# Nanobody mutations against a Parcubacteria thioredoxin domain-containing protein

The target was a thioredoxin domain-containing protein from the Parcubacteria group.

Target sequence: MKLLKFGAVWCKECLVMKPMWAEIEEEIPELASEYYEADDNPEILKKYSVSDVPAFIFLDKEGTEILRLQGLQSKEELVKIVKENLDK

Starting nanobody, numbered sequentially along the chain: EVQLAESGGGLVEPGGSLRLSCAASGRTSSILTMGWGRQAPGKQRELVATIFSDGSTIYVDSVKGRFTISRDNAKNTVYLQMNSLKPEDTAVYYCNARIEIRRGRQEVSWGQGTQVTVSS

The predicted pose of the binder on its target:
């Protein structure tokens, strides 16, 4: 499983989510993730149909989208989702 | 919760046509979009065509003008009409449905796939 994180420097919700993801990634070091700044990556936003930030897209080992989250999320829910999908 | 069943794949010569079908069952009222992806050997799966609830469509550039996605709302079925097929269209084609679980969470269901082979 690979996580794609989309955010922007002007995005207030992204400022909340960044440190939350940092904590999760420290607790689950096997989580592979990539971060994309929206203003610098218009082609990647188009590829994944990302219209709003923050957005979090979960891909399986073959690059197929499993699920996506948009907006503020609780750490508890994110940890549950990561653990349920980590081996995919 | 949503099950997808594809059909219509096969072997066809370059320049030929095929029509794929995908029937959705289960909690179909939660479906936001339906569409098709494909995976060629050794490549990642790519989205090919999507039809939205308002009837609008999007296509990957490599199939524009050749492929048409359509929907029969009464049957919860989507179709992919593939014309002017090329060897590079050879792939396993997968139906997909994007489903709203809650505000801010969407999941994607995928079918089992149907093989399309374009070869002389």
């Amino acid at each position: 499983m690979k996580l794609l994180k989309f955010g922007a420097v002007w995005c207030k919700e992204c400022l909340v989510m960044k440190p939350m993801w940092a904590e999760i990634e420290e607790e689950i070091p096997e989580l592979a993730s990539e971060y994309y700044e929206a203003d610098d990556n218009p082609e990647i936003l188009k590829k994944y149909s990302v219209s709003d930030v923050p957005a979090f897209i979960f891909l399986d080992k073959e690059g197929t989208e499993i699920l996506r989250l948009q907006g503020l999320q609780s750490k508890e829910e994110l940890v549950k989702i990561v653990k349920e999908n980590l081996d995919k | 919760e949503v099950q997808l069943a594809e059909s219509g794949g096969g072997l066809v010569e370059p320049g030929g046509s095929l029509r794929l079908s995908c029937a959705a069952s289960g909690r179909t009222s939660s479906i936001l979009t339906m569409g098709w992806g494909r995976q060629a050997p050794g490549k990642q799966r790519e989205l090919v065509a999507t039809i939205f609830s308002d009837g609008s469509t999007i296509y990957v550039d490599s199939v524009k003008g050749r492929f048409t996605i359509s929907r029969d709302n009464a049957k919860n079925t989507v179709y992919l009409q593939m014309n002017s097929l090329k060897p590079e269209d050879t792939a396993v084609y997968y139906c997909n449905a994007r489903i709203e679980i809650r505000r801010g969470r969407q999941e994607v269901s995928w079918g089992q796939g149907t093989q399309v082979t374009v070869s002389s």

All structures and binding effects described here were predicted by computation, and none was measured.

## E107Y

E107Y was predicted to bind far more weakly than the starting design, the first baseline. Glu107, in the binder's CDR3 loop, had rested against target Leu67. With tyrosine there, the complex could not be modelled reliably. The ring may have been too bulky, although no contacts were available to confirm this.

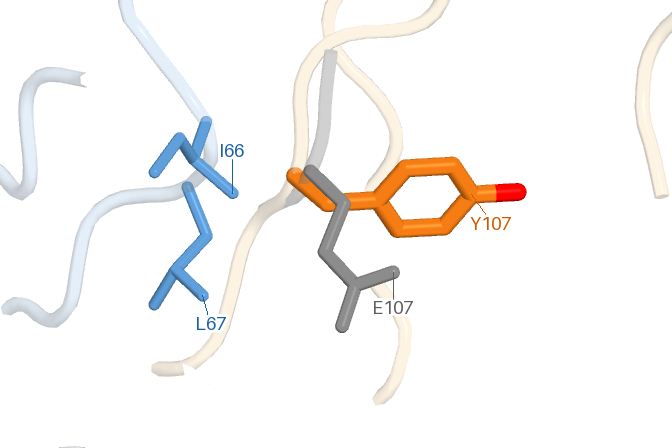
E107Y near target Ile66 and Leu67, with the old side chain gray, the new one orange and target residues blue. Throughout, dashed lines are the polar contacts of just the one model drawn; some don't hold up in repeat predictions, and the text doesn't count them.

## R105P

R105P left predicted binding about the same, and the baseline stood. In CDR3, proline kept the arginine's contacts with target Leu69 and Ile81 but lost its salt bridge to Glu77. The binder shifted, gaining contacts with target Tyr48 and Ser49 while losing polar links to Glu65, Gln70 and Gln73. These changes may have cancelled out.

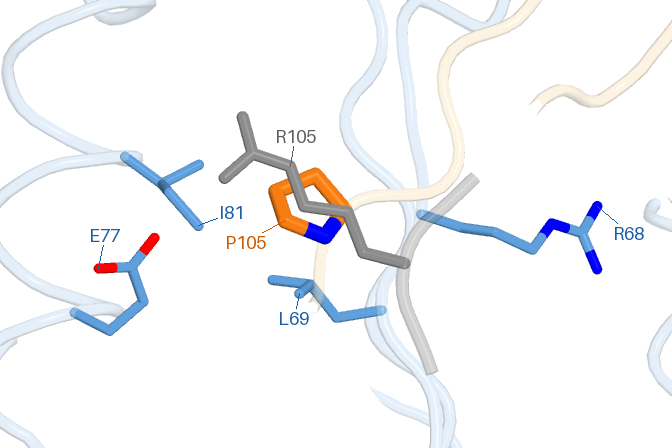
R105P with target Arg68, Leu69, Glu77 and Ile81.

## R102Y

R102Y was predicted to destabilize the complex and was dropped. Arg102 in CDR3 had formed a salt bridge with target Glu77 and a hydrogen bond with Gln73. Tyrosine offered only a hydrogen bond to Glu77, probably a poor substitute for a positive charge beside this acidic helix residue.

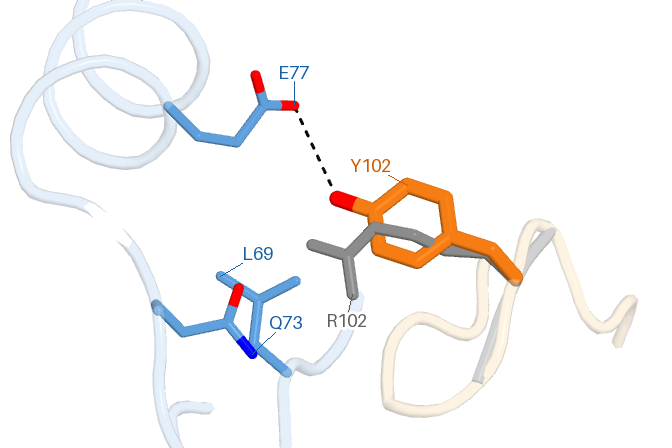
R102Y with target Leu69, Gln73 and Glu77.

## R105L

R105L was predicted to bind more tightly and became the baseline. Leucine kept the contact with target Leu69, giving up Ile81 and the Glu77 salt bridge. The contacts alone did not explain the gain, but a hydrophobic side chain may have suited Leu69 better than a long, charged one.

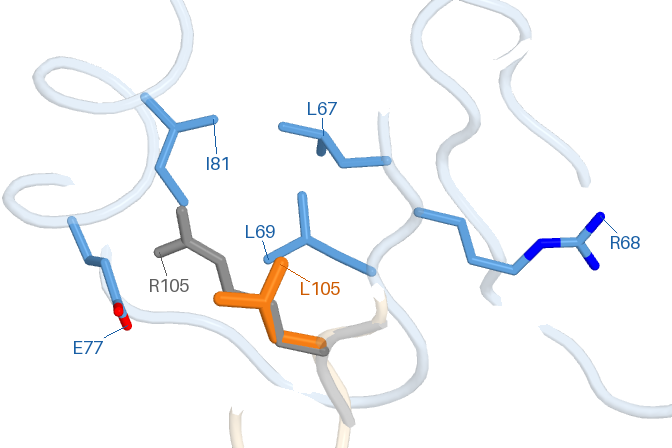
R105L with target Leu67, Leu69, Glu77 and Ile81.

## S53R

S53R made no appreciable difference to predicted binding and was not kept. Neither serine nor arginine at this CDR2 position touched the target consistently, so the added charge apparently found no partner.

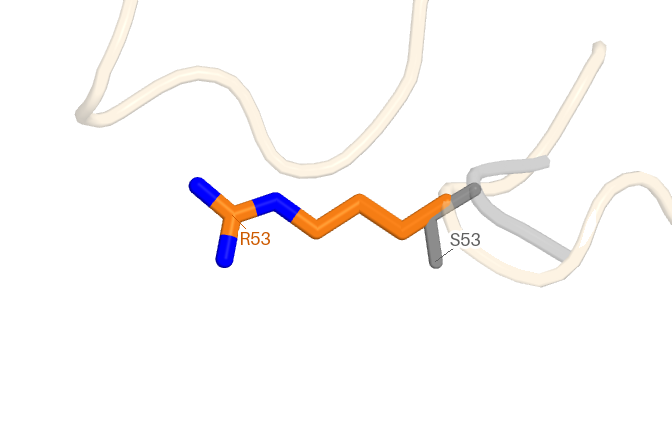
S53R, with no target residue close enough to draw.

## R98S/L105T/E107L

With R98S/L105T/E107L, predicted binding stayed level, leaving the baseline in place. Serine removed the salt bridge between CDR3 Arg98 and target Glu65, along with a likely repulsion from target Arg68. Thr105 and Leu107 still met target Leu69 and Leu67, respectively.

The binder also moved. Its framework residues Gln44 and Leu47 reached target Glu62 and Tyr48, while its Arg102 lost the hydrogen bond to Gln73.

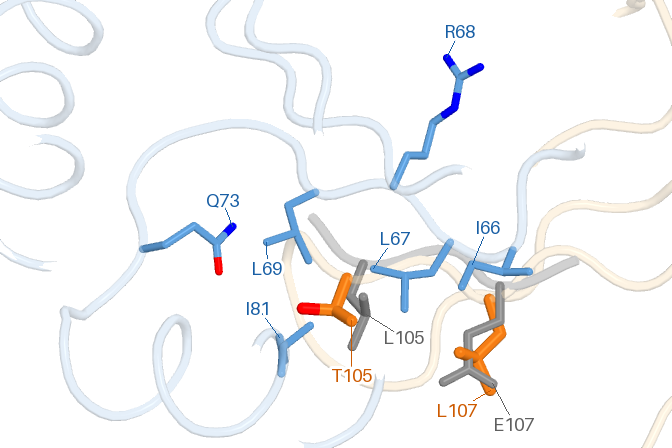
L105T and E107L with target Leu67, Arg68 and Leu69.

## L105Y

L105Y was predicted to bind about as tightly as the baseline and was set aside. The binder's new ring reached target Leu67 and Ile81 as well as Leu69. There was evidently room for it, but touching more residues brought no predicted benefit.

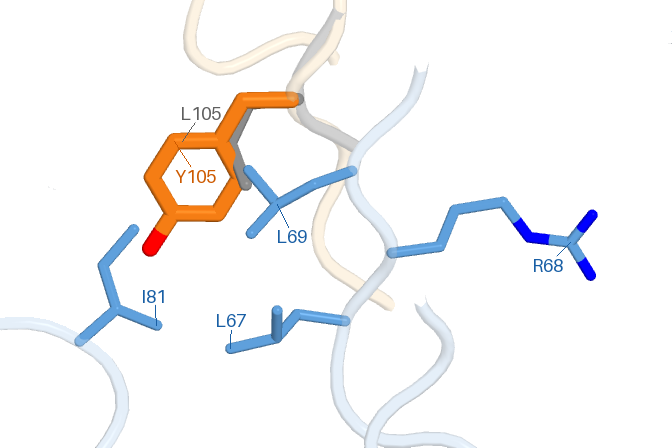
L105Y with target Leu67, Leu69 and Ile81.

## R102I

R102I was predicted to destabilize the complex severely, and no dependable binding arrangement emerged. Isoleucine could supply neither the binder arginine's salt bridge to target Glu77 nor its hydrogen bond to Gln73, which plausibly explained the loss.

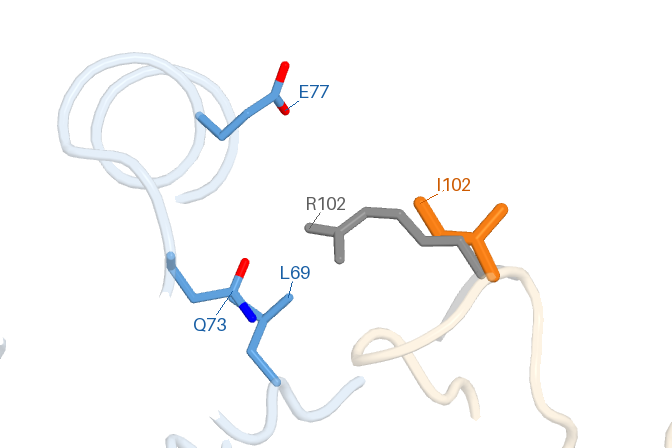
R102I with target Leu69, Gln73 and Glu77.

## R98G/L105V/E107L

R98G/L105V/E107L was predicted to stabilize the complex, and all three mutations entered the baseline. Gly98 lacked the arginine's salt bridge to target Glu65 and its proximity to Arg68. Val105 sat against target Leu69 and Leu107 against Leu67, pairing hydrophobic side chains along the target strand. The binder again shifted, bringing its Gln44 to target Glu62 and its Leu47 to Tyr48, and breaking the bond from its Arg102 to Gln73.

These contact changes matched those of R98S/L105T/E107L, so they did not explain the different outcome. Valine's greater hydrophobicity or glycine's flexibility could have helped, but no design separated the two.

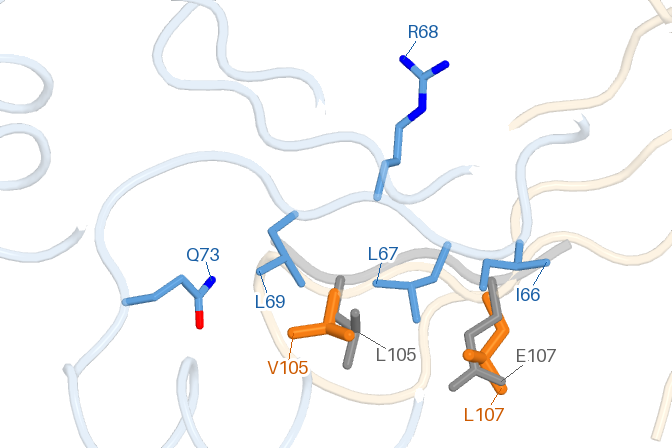
L105V and E107L with target Leu67, Arg68 and Leu69.

## S30G

Predicted binding was much weaker with S30G, which yielded no trustworthy model of the complex. Ser30 in CDR1 had made no lasting target contact, so the interface offered no explanation. Glycine may have loosened the loop.

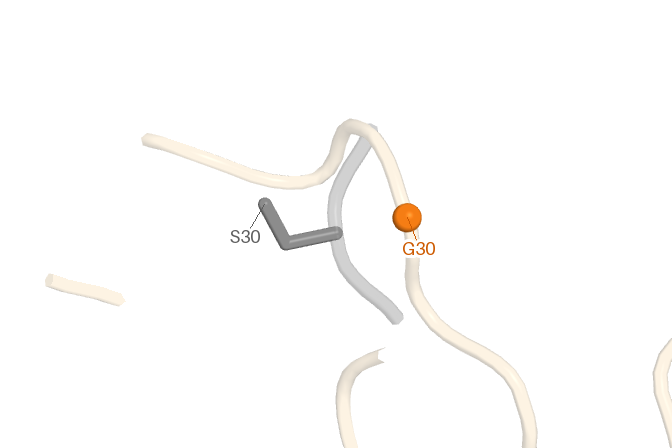
S30G overlaid on the baseline pose, with no target residue close enough to draw.

## F52L/Y59H/V108L

F52L/Y59H/V108L was predicted to bind more weakly and was discarded. In CDR2, Leu52 only grazed target Ser51, where phenylalanine had made firm contact, and the binder's Ile58 lost Ser51 too. His59, like the tyrosine before it, hardly reached target Lys46. In CDR3, Leu108 kept the contact with target Glu65 and the backbone hydrogen bond to Ile66, but lost valine's packing against Ile66. Looser packing was a plausible cause, though no single mutation could be blamed.

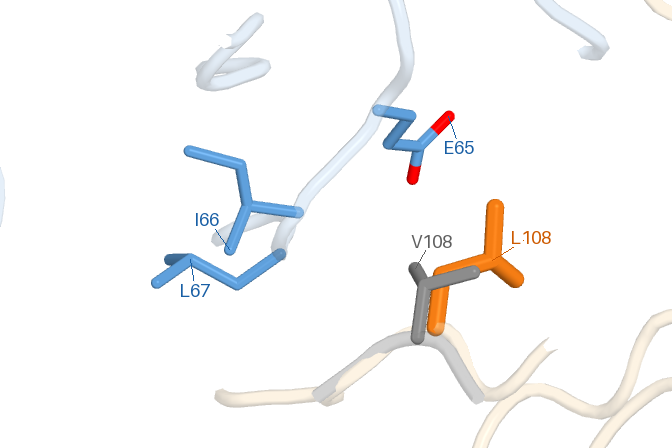
V108L with target Glu65, Ile66 and Leu67.

## Q106G

Q106G was predicted to destabilize the complex greatly, leaving the binder's placement uncertain. Gln106 had lain against target Arg68 and shared a backbone hydrogen bond with it. Glycine can still form such a bond, but it removes side-chain packing and favors strand structure less, so CDR3 may have paired poorly with the target strand.

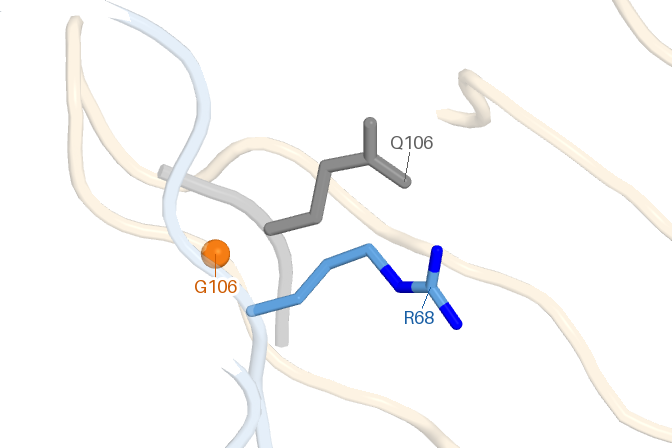
Q106G overlaid on the baseline pose, beside target Arg68.

## Y59Q/R102L/L107I

Much weaker binding was predicted for Y59Q/R102L/L107I, and no reliable complex was obtained. In the baseline, binder Tyr59 had only brushed target Lys46, Arg102 had paired with Glu77, and Leu107 had touched Leu67. Losing the salt bridge fitted the earlier results at position 102, but the other mutations could also have contributed.

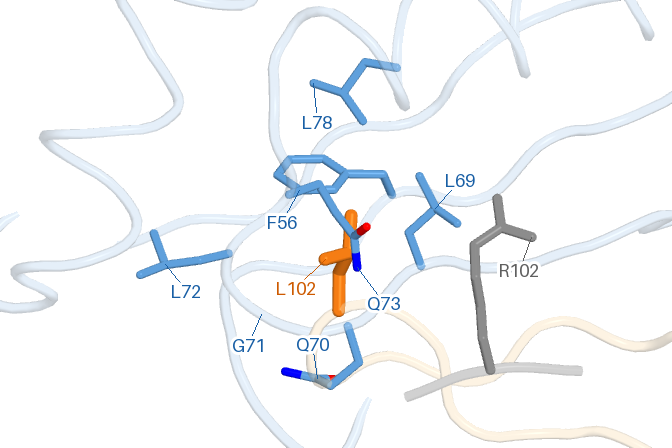
R102L overlaid on the baseline pose, near target Leu69, Gln70 and Gln73.

## R102V

R102V was also predicted to bind far more weakly. Valine made no consistent target contact where arginine had reached Glu77. The binder shifted, and its Gly104 backbone lost a hydrogen bond to target Gln73, suggesting that the arginine helped hold this stretch of CDR3 in place.

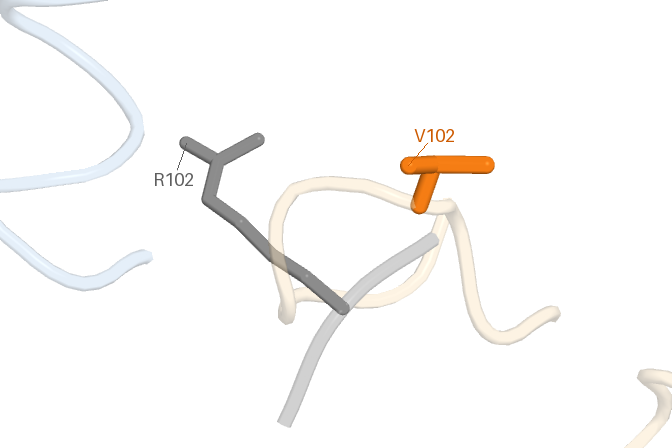
R102V with the old binder overlaid on the new pose and no target residue close enough to draw.

## R103P

R103P was predicted to stabilize the complex and was carried into the baseline. Both arginine and proline at this CDR3 position only skimmed target Gln73, so contacts did not account for the gain. Proline restricts the backbone and may have favored the loop's bound shape.

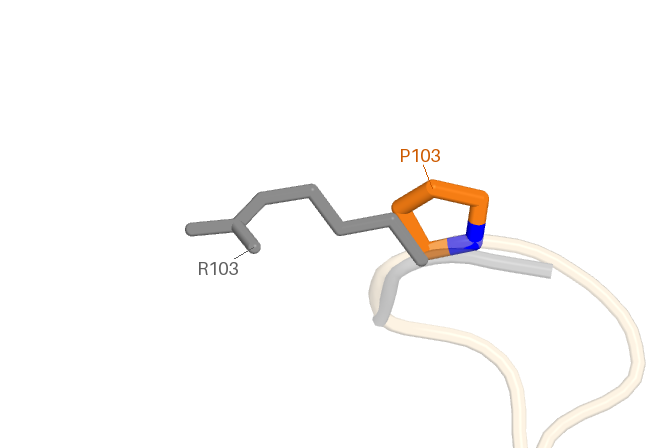
R103P, with no target residue close enough to draw.

## T50I

A large destabilization was predicted for T50I. Thr50 in CDR2 had nestled against target Ser49 and hydrogen-bonded to it, whereas isoleucine, lacking a hydroxyl, scarcely reached it. The binder's Gln44 and Leu47 also lost target Glu62 and Tyr48. This small polar contact thus seemed to support the neighboring framework contacts.

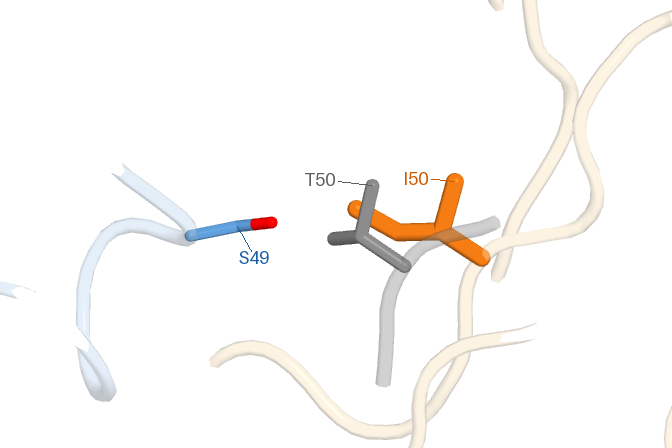
T50I beside target Ser49.

## F52N

F52N was predicted to bind more weakly. Asparagine lost the phenylalanine's contact with target Ser51. Binder Thr50 also stopped packing against target Ser49, and binder Ile58 against Lys46 and Ser51. The large ring probably helped organize this CDR2 surface, consistent with the earlier design containing F52L.

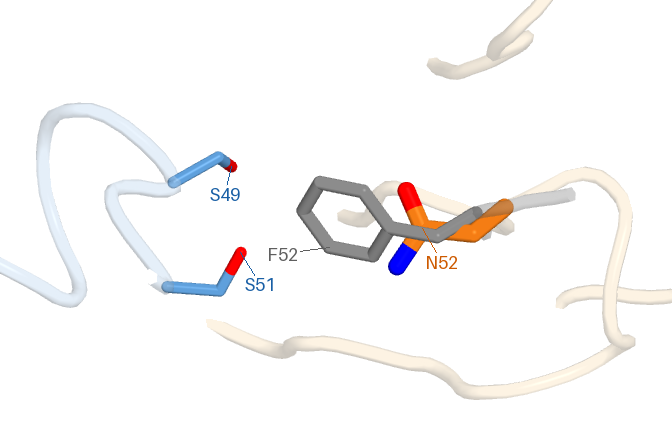
F52N with target Ser49 and Ser51.

## G104Y

With G104Y, the complex was predicted to be less stable. Tyrosine preserved the CDR3 backbone hydrogen bond to target Gln70 but lost the one to Gln73. Glycine may have allowed a close approach or a backbone bend that tyrosine could not match.

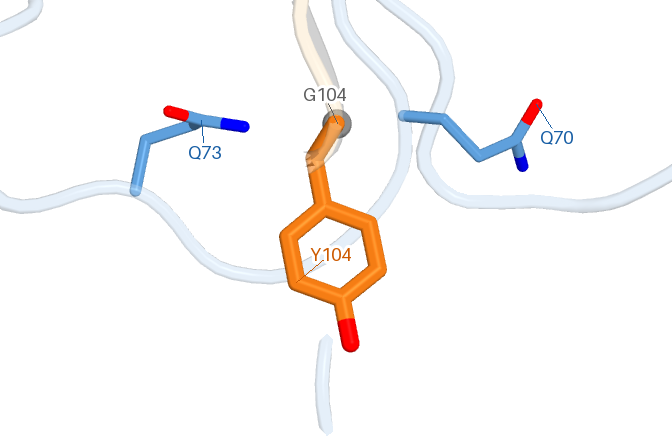
G104Y with target Gln70 and Gln73.

## I58F/R102Y/G104A

I58F/R102Y/G104A was predicted to bind far more weakly and gave no credible binding arrangement. It altered three sites together: binder Ile58 against target Lys46, Ser49 and Ser51, Arg102 against Glu77, and Gly104 against Gln70 and Gln73. R102Y had been unfavorable alone in an earlier baseline, but each mutation's share here remained unknown.

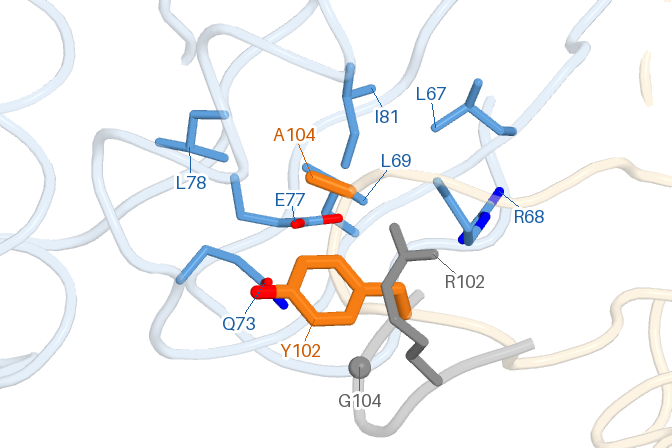
G104A and R102Y overlaid on the baseline pose, near target Leu69, Gln73 and Glu77.

## The final design and what the target favors

The best design overall carried R98G/R103P/R105V/E107L. It was predicted to bind far more tightly than the starting nanobody, with a confidently modelled interface.

Final sequence: EVQLAESGGGLVEPGGSLRLSCAASGRTSSILTMGWGRQAPGKQRELVATIFSDGSTIYVDSVKGRFTISRDNAKNTVYLQMNSLKPEDTAVYYCNAGIEIRPGVQLVSWGQGTQVTVSS

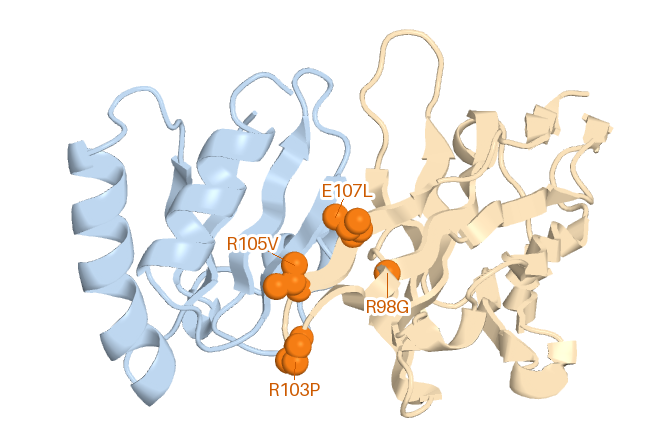
The final complex, with the target pale blue, the binder pale orange and side chains that differ from the start as orange spheres.

The predictions favored a CDR3 running along the target strand, with backbone hydrogen bonds from binder Gly104, Gln106 and Val108 to target Gln70, Arg68 and Ile66. Aliphatic side chains at binder positions 105 and 107 suited target Leu69 and Leu67. Arginine at 102, facing target Glu77, outperformed every replacement tried, and proline was preferred to arginine at 103. The salt bridge from binder position 98 was dispensable in the combinations tested.

On a second surface, the models favored the hydroxyl of binder Thr50 at target Ser49 and the ring of Phe52 at Ser51, with Ile58 alongside. Framework Gln44, Leu47, Asp61 and Trp110 added contacts with target Glu62, Tyr48, Lys46 and Thr64, respectively, though none was mutated.

The predictions argued against removing the binder's charge at 102, placing tyrosine at 104 or 107, introducing glycine at 30 or 106, losing the hydroxyl at 50, or shrinking the side chain at 52.